Editing a nanobody against bacterial thioredoxin

Thioredoxin target: MAVQHINDDEYDKLVKEGKPLVVDFWAPWCGPCRMIGPIFEEISNTLGDKVTFAKINVDENQKAASQNGVTSIPSIIFFKDGKRIDTLIGAVPKPMLEQKIKAVFAIQ

Starting nanobody (VHH): QVQLVESGGGSVQAGGSLRLSCAASGYTDSIYVYGWFRQAPGKEREGVAALWTGYDDTYYADSVKGRFTVSLDNAKNTVYLQMNSLKPEDTALYYCAAKGREGAGTRKWDGFAYWGQGTQVTVSA

Folding the sequences together gives this model.
Amino acid sequence: MAVQHINDDEYDKLVKEGKPLVVDFWAPWCGPCRMIGPIFEEISNTLGDKVTFAKINVDENQKAASQNGVTSIPSIIFFKDGKRIDTLIGAVPKPMLEQKIKAVFAIQ
Amino acid sequence: QVQLVESGGGSVQAGGSLRLSCAASGYTDSIYVYGWFRQAPGKEREGVAALWTGYDDTYYADSVKGRFTVSLDNAKNTVYLQMNSLKPEDTALYYCAAKGREGAGTRKWDGFAYWGQGTQVTVSA
């Protein structure tokens, strides 16, 4: 199982570790978020050894979303070396999301 | 610019039904979510039901789940709220609202930027 379900404290720890990290900011009531969730999980099964995959429920965890200026969900935010390096807003097809993750982290 | 005009409010006995309509006009292609809110006298305005355009997906306040249904007729740019099994506590001024993708917020009922004038629903015991 590759996708971590995290809270604000775990988010802080993961970002500070500095390894490649992609975080899905979501909520259960968000239709597009529910569409992206399975896609995120599928990609984690193939790239999870190179990139840490996490999702954070913004209904229960507000600090990380606020700190990153998240104003719409789903938002997928990319981190490396303790820094936010890219953001993807909205639900996208699996090939596009997988290609984005590979490009951001220079995989392949 | 988006304009929203509600209709269909009225008085009904408990257990009855009403259907509210909200006609949307203007730049409606920009709308990400349509919502219904209500405000009873002396209370804060609260979210009731919402619909994601383009995803055919909805969400509701717990107090109305199973009794209220929100729907959209894209051809008429009209949002409906079907209210069944009405209770006296459903008495309120009902507002149609809408939000775009940018500034939609991370909270279930936040980010609604466009509002109608409201239509009164009164449920008698």

Numbering is sequential along each chain, not by an antibody scheme. The site centers on the target's active-site stretch, Trp29, Cys30, Gly31 and Pro32, with helical Arg34 and Met35 on one side and the Val70 to Ile73 loop on the other. The nanobody's CDR2 covers the active-site stretch, helped by Tyr32 of CDR1, while CDR3 runs along the loop.

All structures and outcomes here are computed rather than measured, so a change in binding reflects how a model judges that variant's interface. Each design is compared with the parent sequence, meaning the best so far.

1. Asp57→Glu/Lys108→Arg is expected to hurt badly. In CDR2, Asp57 forms a salt bridge with target Arg34, and in CDR3, Lys108 lies against target Trp29. Both charges survive, yet the model finds no convincing complex, so side-chain length or shape may matter.

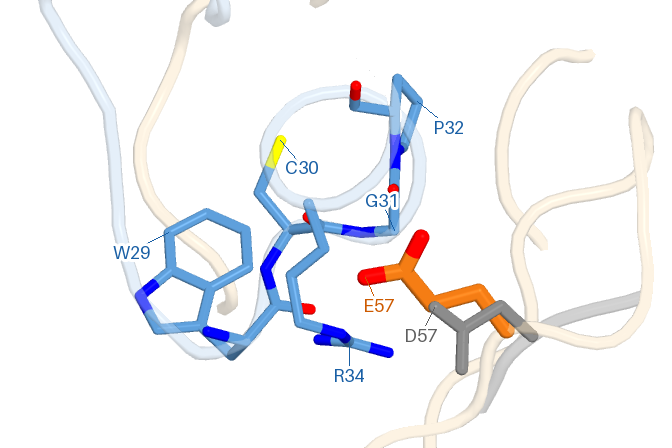
Asp57→Glu overlaid on the parent's pose near target Gly31 and Arg34, with the old side chain gray, the new one orange and target residues blue. Dashes in these pictures mark polar contacts in a single prediction; only those that persist from model to model count as bonds in the text.

2. Tyr55→Asn/Tyr59→Ser should hurt a great deal. These CDR2 rings cover the target's Pro32 and Met35 (Tyr55) and Trp29 (Tyr59). Small polar replacements probably leave that nonpolar surface exposed, and no reliable binding mode emerges.

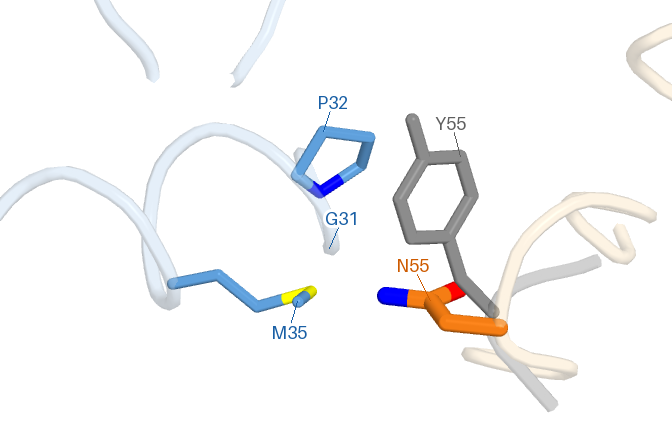
Tyr55→Asn overlaid on the parent's pose, with target Gly31, Pro32 and Met35.

3. Asp57→Thr/Gly103→Asn is expected to help. Thr57 gives up the salt bridge but packs against target Gly31 and Arg34, while Asn103 in CDR3 makes no lasting contact. The binder's Trp52 and Tyr55 now reach Gly31 too, suggesting a closer CDR2 fit. Its Gly105 switches backbone hydrogen-bond partner from target Thr71 to Ile73, and its Thr106 and Arg107 lose some packing. Neither edit can take sole credit, and both enter the parent sequence.

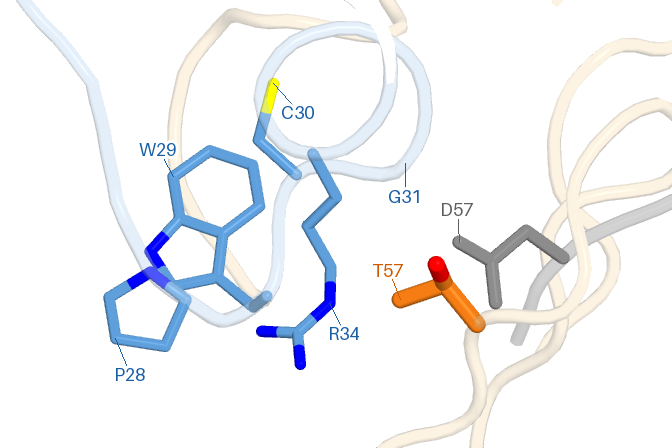
Asp57→Thr beside target Gly31 and Arg34.

4. With Tyr55→Gln/Gly105→Ala, expect binding to be hurt severely. Glutamine lacks the flat face that Tyr55 lays over target Gly31, Pro32 and Met35, and alanine may disturb the backbone bond to target Ile73. Without a trustworthy model of the complex, either could be responsible.

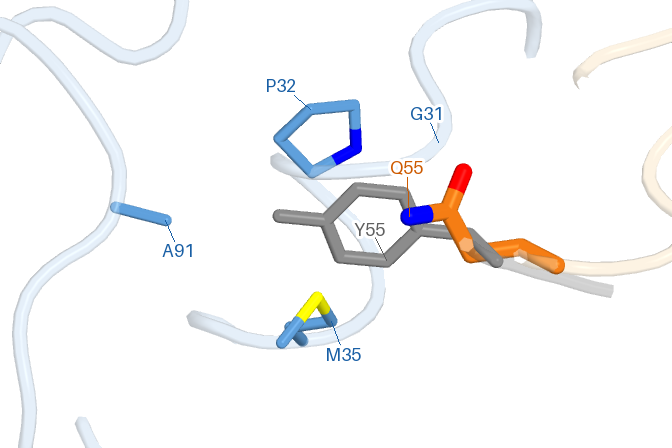
Tyr55→Gln with target Gly31, Pro32 and Met35.

5. Thr57→Ile/Asn103→Gly is predicted to hurt heavily, leaving no dependable pose. Asn103 has no stable contact to lose, and glycine works there in the starting sequence. Suspicion therefore falls on isoleucine, which puts a larger, wholly nonpolar group beside target Gly31 and Arg34.

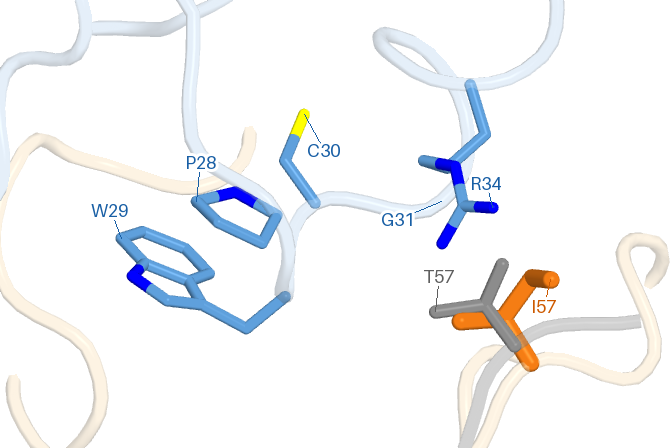
Thr57→Ile near target Gly31 and Arg34.

6. Gly105→Ser/Arg107→Met is expected to hurt. Ser105 keeps the backbone bond to target Ile73 and adds another hydrogen bond there. Met107 rests on target Val70 and Thr71, whereas the parent's arginine only grazes Trp29. The binder's Trp52 loses its packing on target Trp29, but the contacts don't clearly explain the decline.

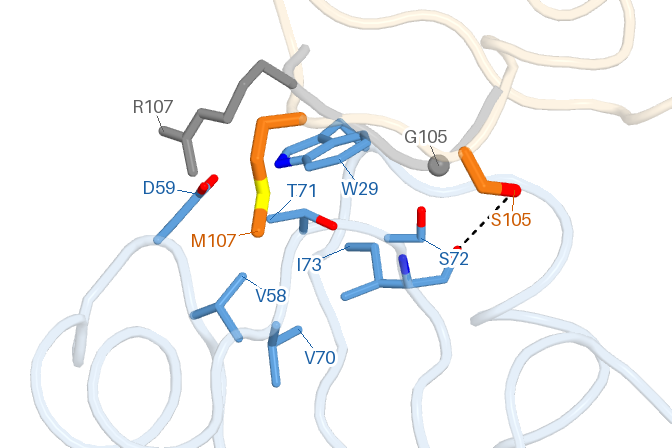
Gly105→Ser/Arg107→Met among target Trp29, Val70, Thr71 and Ile73.

7. For Trp52→Phe/Thr57→Leu, the forecast is that binding is badly hurt. Trp52 in CDR2 spans target Trp29 through Pro32 and hydrogen-bonds to the Trp29 backbone. Phenylalanine is smaller and lacks the ring NH for that bond, while leucine adds bulk near target Arg34. No credible complex results.

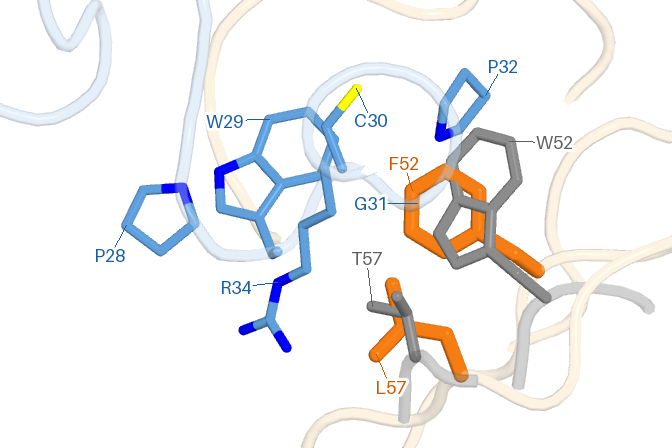
Trp52→Phe/Thr57→Leu against target Trp29 through Pro32 and Arg34.

8. Tyr59→Gly/Gly105→Leu should hurt sharply. One edit strips a ring from target Trp29, and the other may crowd the close backbone approach to target Ile73. The model cannot place this nanobody with confidence.

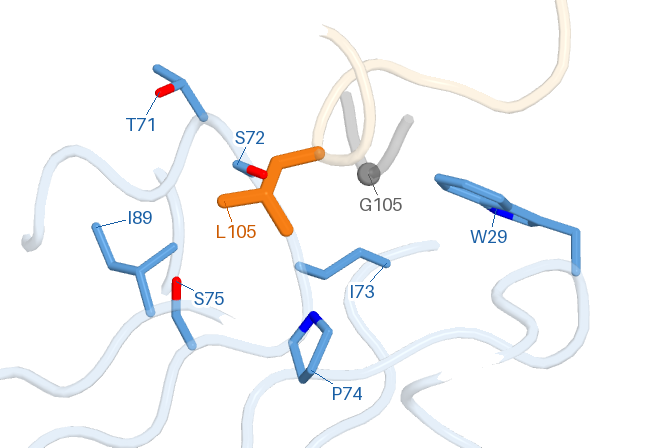
Gly105→Leu overlaid on the parent's pose, with target Trp29, Ser72 and Ile73.

9. Thr57→Ile/Gly105→Arg is expected to hurt greatly, with the pose left uncertain. Isoleucine again removes the hydroxyl near target Arg34, this time with Asn103 intact. That fits a poor match at 57, although a long arginine beside target Ile73 could be enough by itself.

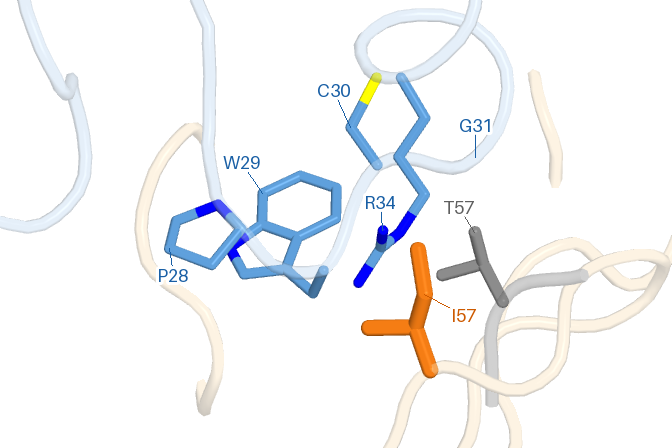
Thr57→Ile with target Cys30, Gly31 and Arg34.

10. Tyr55→His/Arg107→Trp is likely to hurt, according to the model. The smaller ring at 55 holds target Gly31 and Pro32 but no longer reaches Met35. Trp107 spreads over target Trp29, Val58, Val70 and Ile73, and the binder's Thr57 picks up Trp29 as its Trp52 loses that packing. The added surface apparently fails to offset the CDR2 losses.

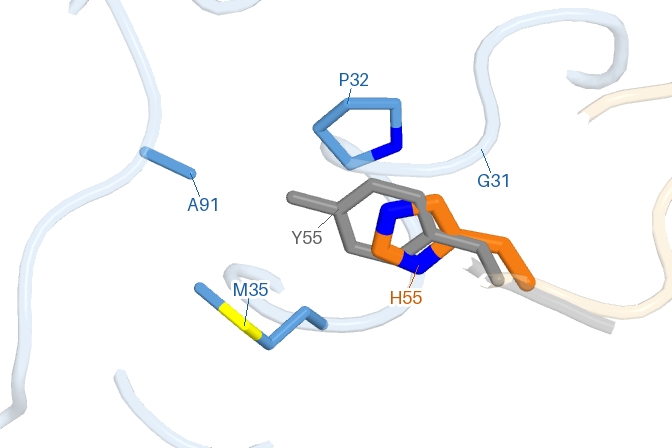
Tyr55→His with target Gly31, Pro32 and Met35.

11. From Gly105→His/Lys108→Arg comes a prediction of badly hurt binding. A ring may not fit where Gly105 meets the target's Ile73 backbone, and arginine broadens the side chain against target Trp29. As in design 1, which also has Arg108, no clear pose appears, but neither design isolates that edit.

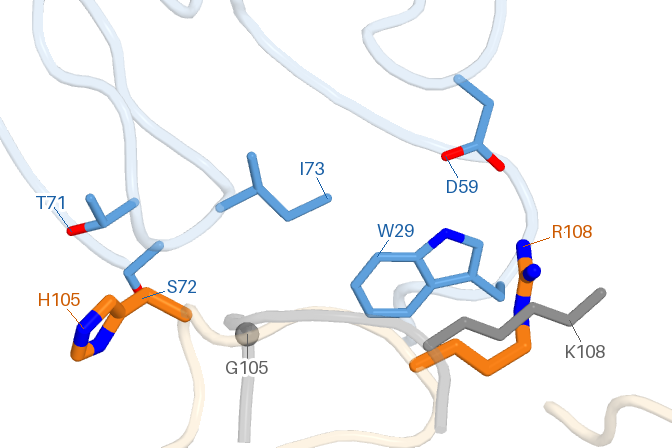
Gly105→His/Lys108→Arg overlaid on the parent's pose, with target Trp29, Thr71 and Ile73.

12. Trp52→Asn/Tyr59→Asp is expected to hurt drastically. Both original rings touch target Trp29, and Trp52 also covers Cys30 through Pro32. Short polar side chains presumably cannot replace that surface, and the predicted complex becomes unreliable.

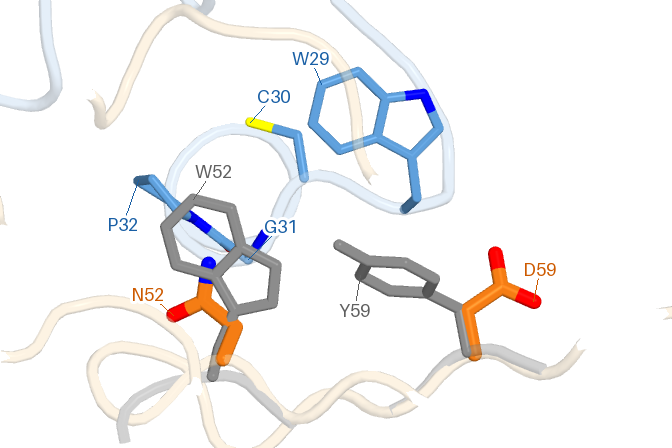
Trp52→Asn/Tyr59→Asp overlaid on the parent's pose, with target Trp29 through Pro32.

13. Tyr55→Lys/Tyr59→Phe should hurt very substantially, as the model settles on no binding mode. Phenylalanine keeps a ring available for target Trp29, so the likelier cause is charged, flexible lysine over target Pro32 and Met35. A role for Tyr59's hydroxyl remains possible.

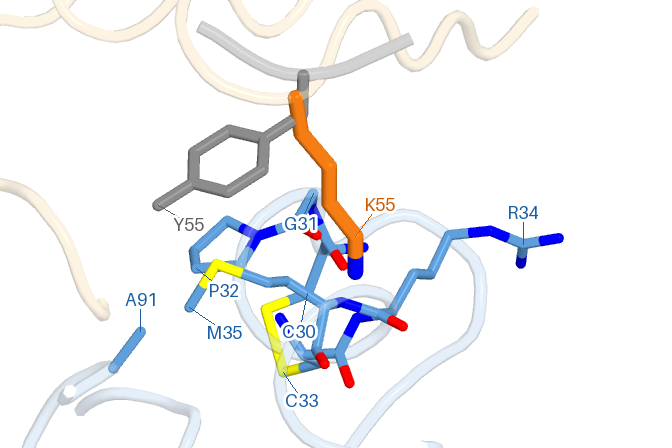
Tyr55→Lys overlaid on the parent's pose near target Pro32, Arg34 and Met35.

14. With Trp52→Leu/Tyr55→Val, binding is expected to be hurt severely. Both replacements are hydrophobic, but they lose the broad rings around target Gly31 and Pro32 and the hydrogen bond to target Trp29. No firm pose remains, suggesting that hydrophobicity alone is insufficient.

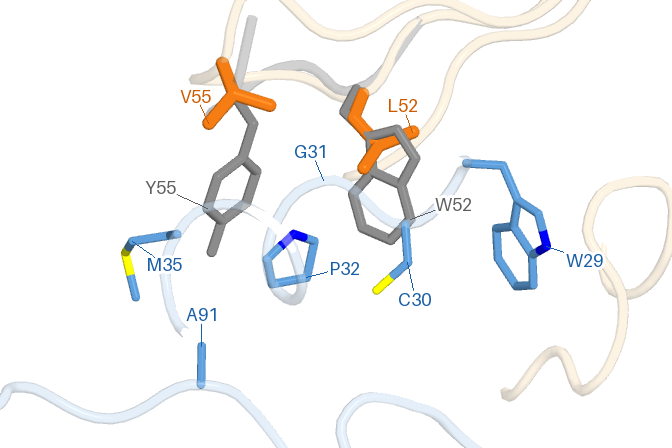
Trp52→Leu/Tyr55→Val overlaid on the parent's pose, with target Trp29, Pro32 and Met35.

15. Tyr55→Arg/Lys108→Asn is predicted to hurt a lot. Arginine brings charge to the target's nonpolar Pro32 and Met35, and asparagine may be too short to reach target Trp29 as lysine does. The nanobody's placement is too doubtful to tell which matters more.

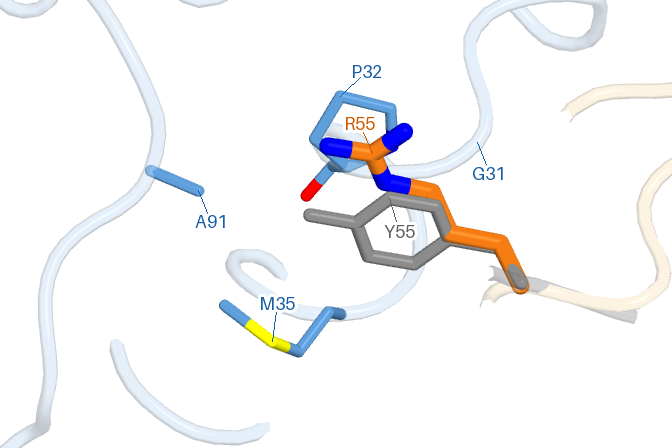
Tyr55→Arg overlaid on the parent's pose, with target Gly31, Pro32 and Met35.

16. Asn103→Asp/Gly105→Pro is expected to help greatly. Unlike the asparagine, Asp103 hydrogen-bonds to target Ser72 and packs against it. Pro105 has no backbone NH and only brushes the target, but neighboring Ala104 takes over the backbone bond to target Ile73 and nestles against Trp29 and Cys30. Proline may stiffen CDR3 in a suitable shape, though the edits aren't tested separately. The binder's Trp52 loses its Trp29 packing here too, so that loss alone cannot explain designs 6 and 10. Both edits are kept.

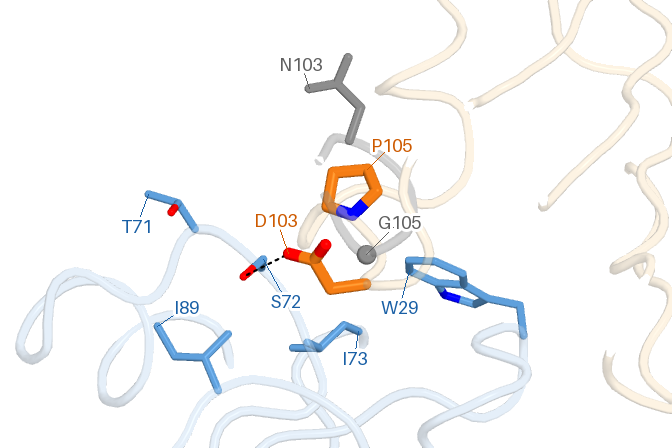
Asn103→Asp/Gly105→Pro beside target Trp29, Ser72 and Ile73.

Design 16 is the best overall, carrying Asp57→Thr/Gly103→Asp/Gly105→Pro relative to the start. Its predicted binding is far better, although the modelled interface is only moderately confident.

Final sequence: QVQLVESGGGSVQAGGSLRLSCAASGYTDSIYVYGWFRQAPGKEREGVAALWTGYDTTYYADSVKGRFTVSLDNAKNTVYLQMNSLKPEDTALYYCAAKGREDAPTRKWDGFAYWGQGTQVTVSA

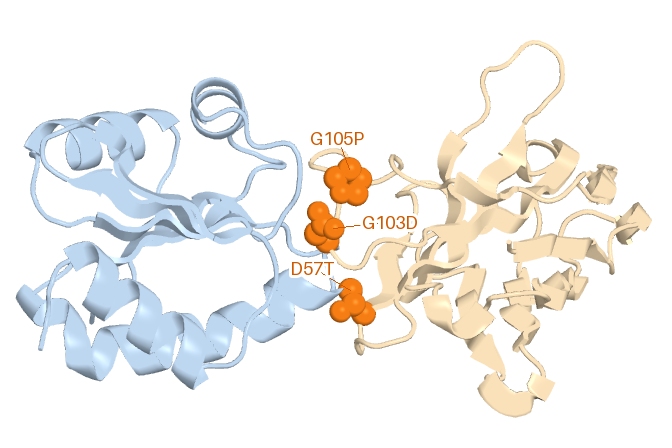
The whole final complex, with the target pale blue, the binder pale orange and side chains that differ from the start as orange spheres.

Against this target, the predictions favor aromatic cover of the active-site stretch. That means binder Trp52 bonding to the target's Trp29 backbone, Tyr55 over its Pro32 and Met35, and Tyr59 against Trp29, which binder Lys108 also touches. Position 57 appears to suit a short polar side chain such as threonine, with no need for a salt bridge to target Arg34.

In CDR3, they favor backbone pairing with target Ile73, best achieved with Asp103 bonding to target Ser72, a small Ala104, Pro105, and Thr106 against target Val70 and Thr71.

Since every edit comes paired, the cautions are tentative. The predictions argue against replacing the CDR2 aromatics, lengthening 57, putting long or bulky side chains at 105, changing Lys108, or adding hydrophobic bulk at 107 merely to gain contacts.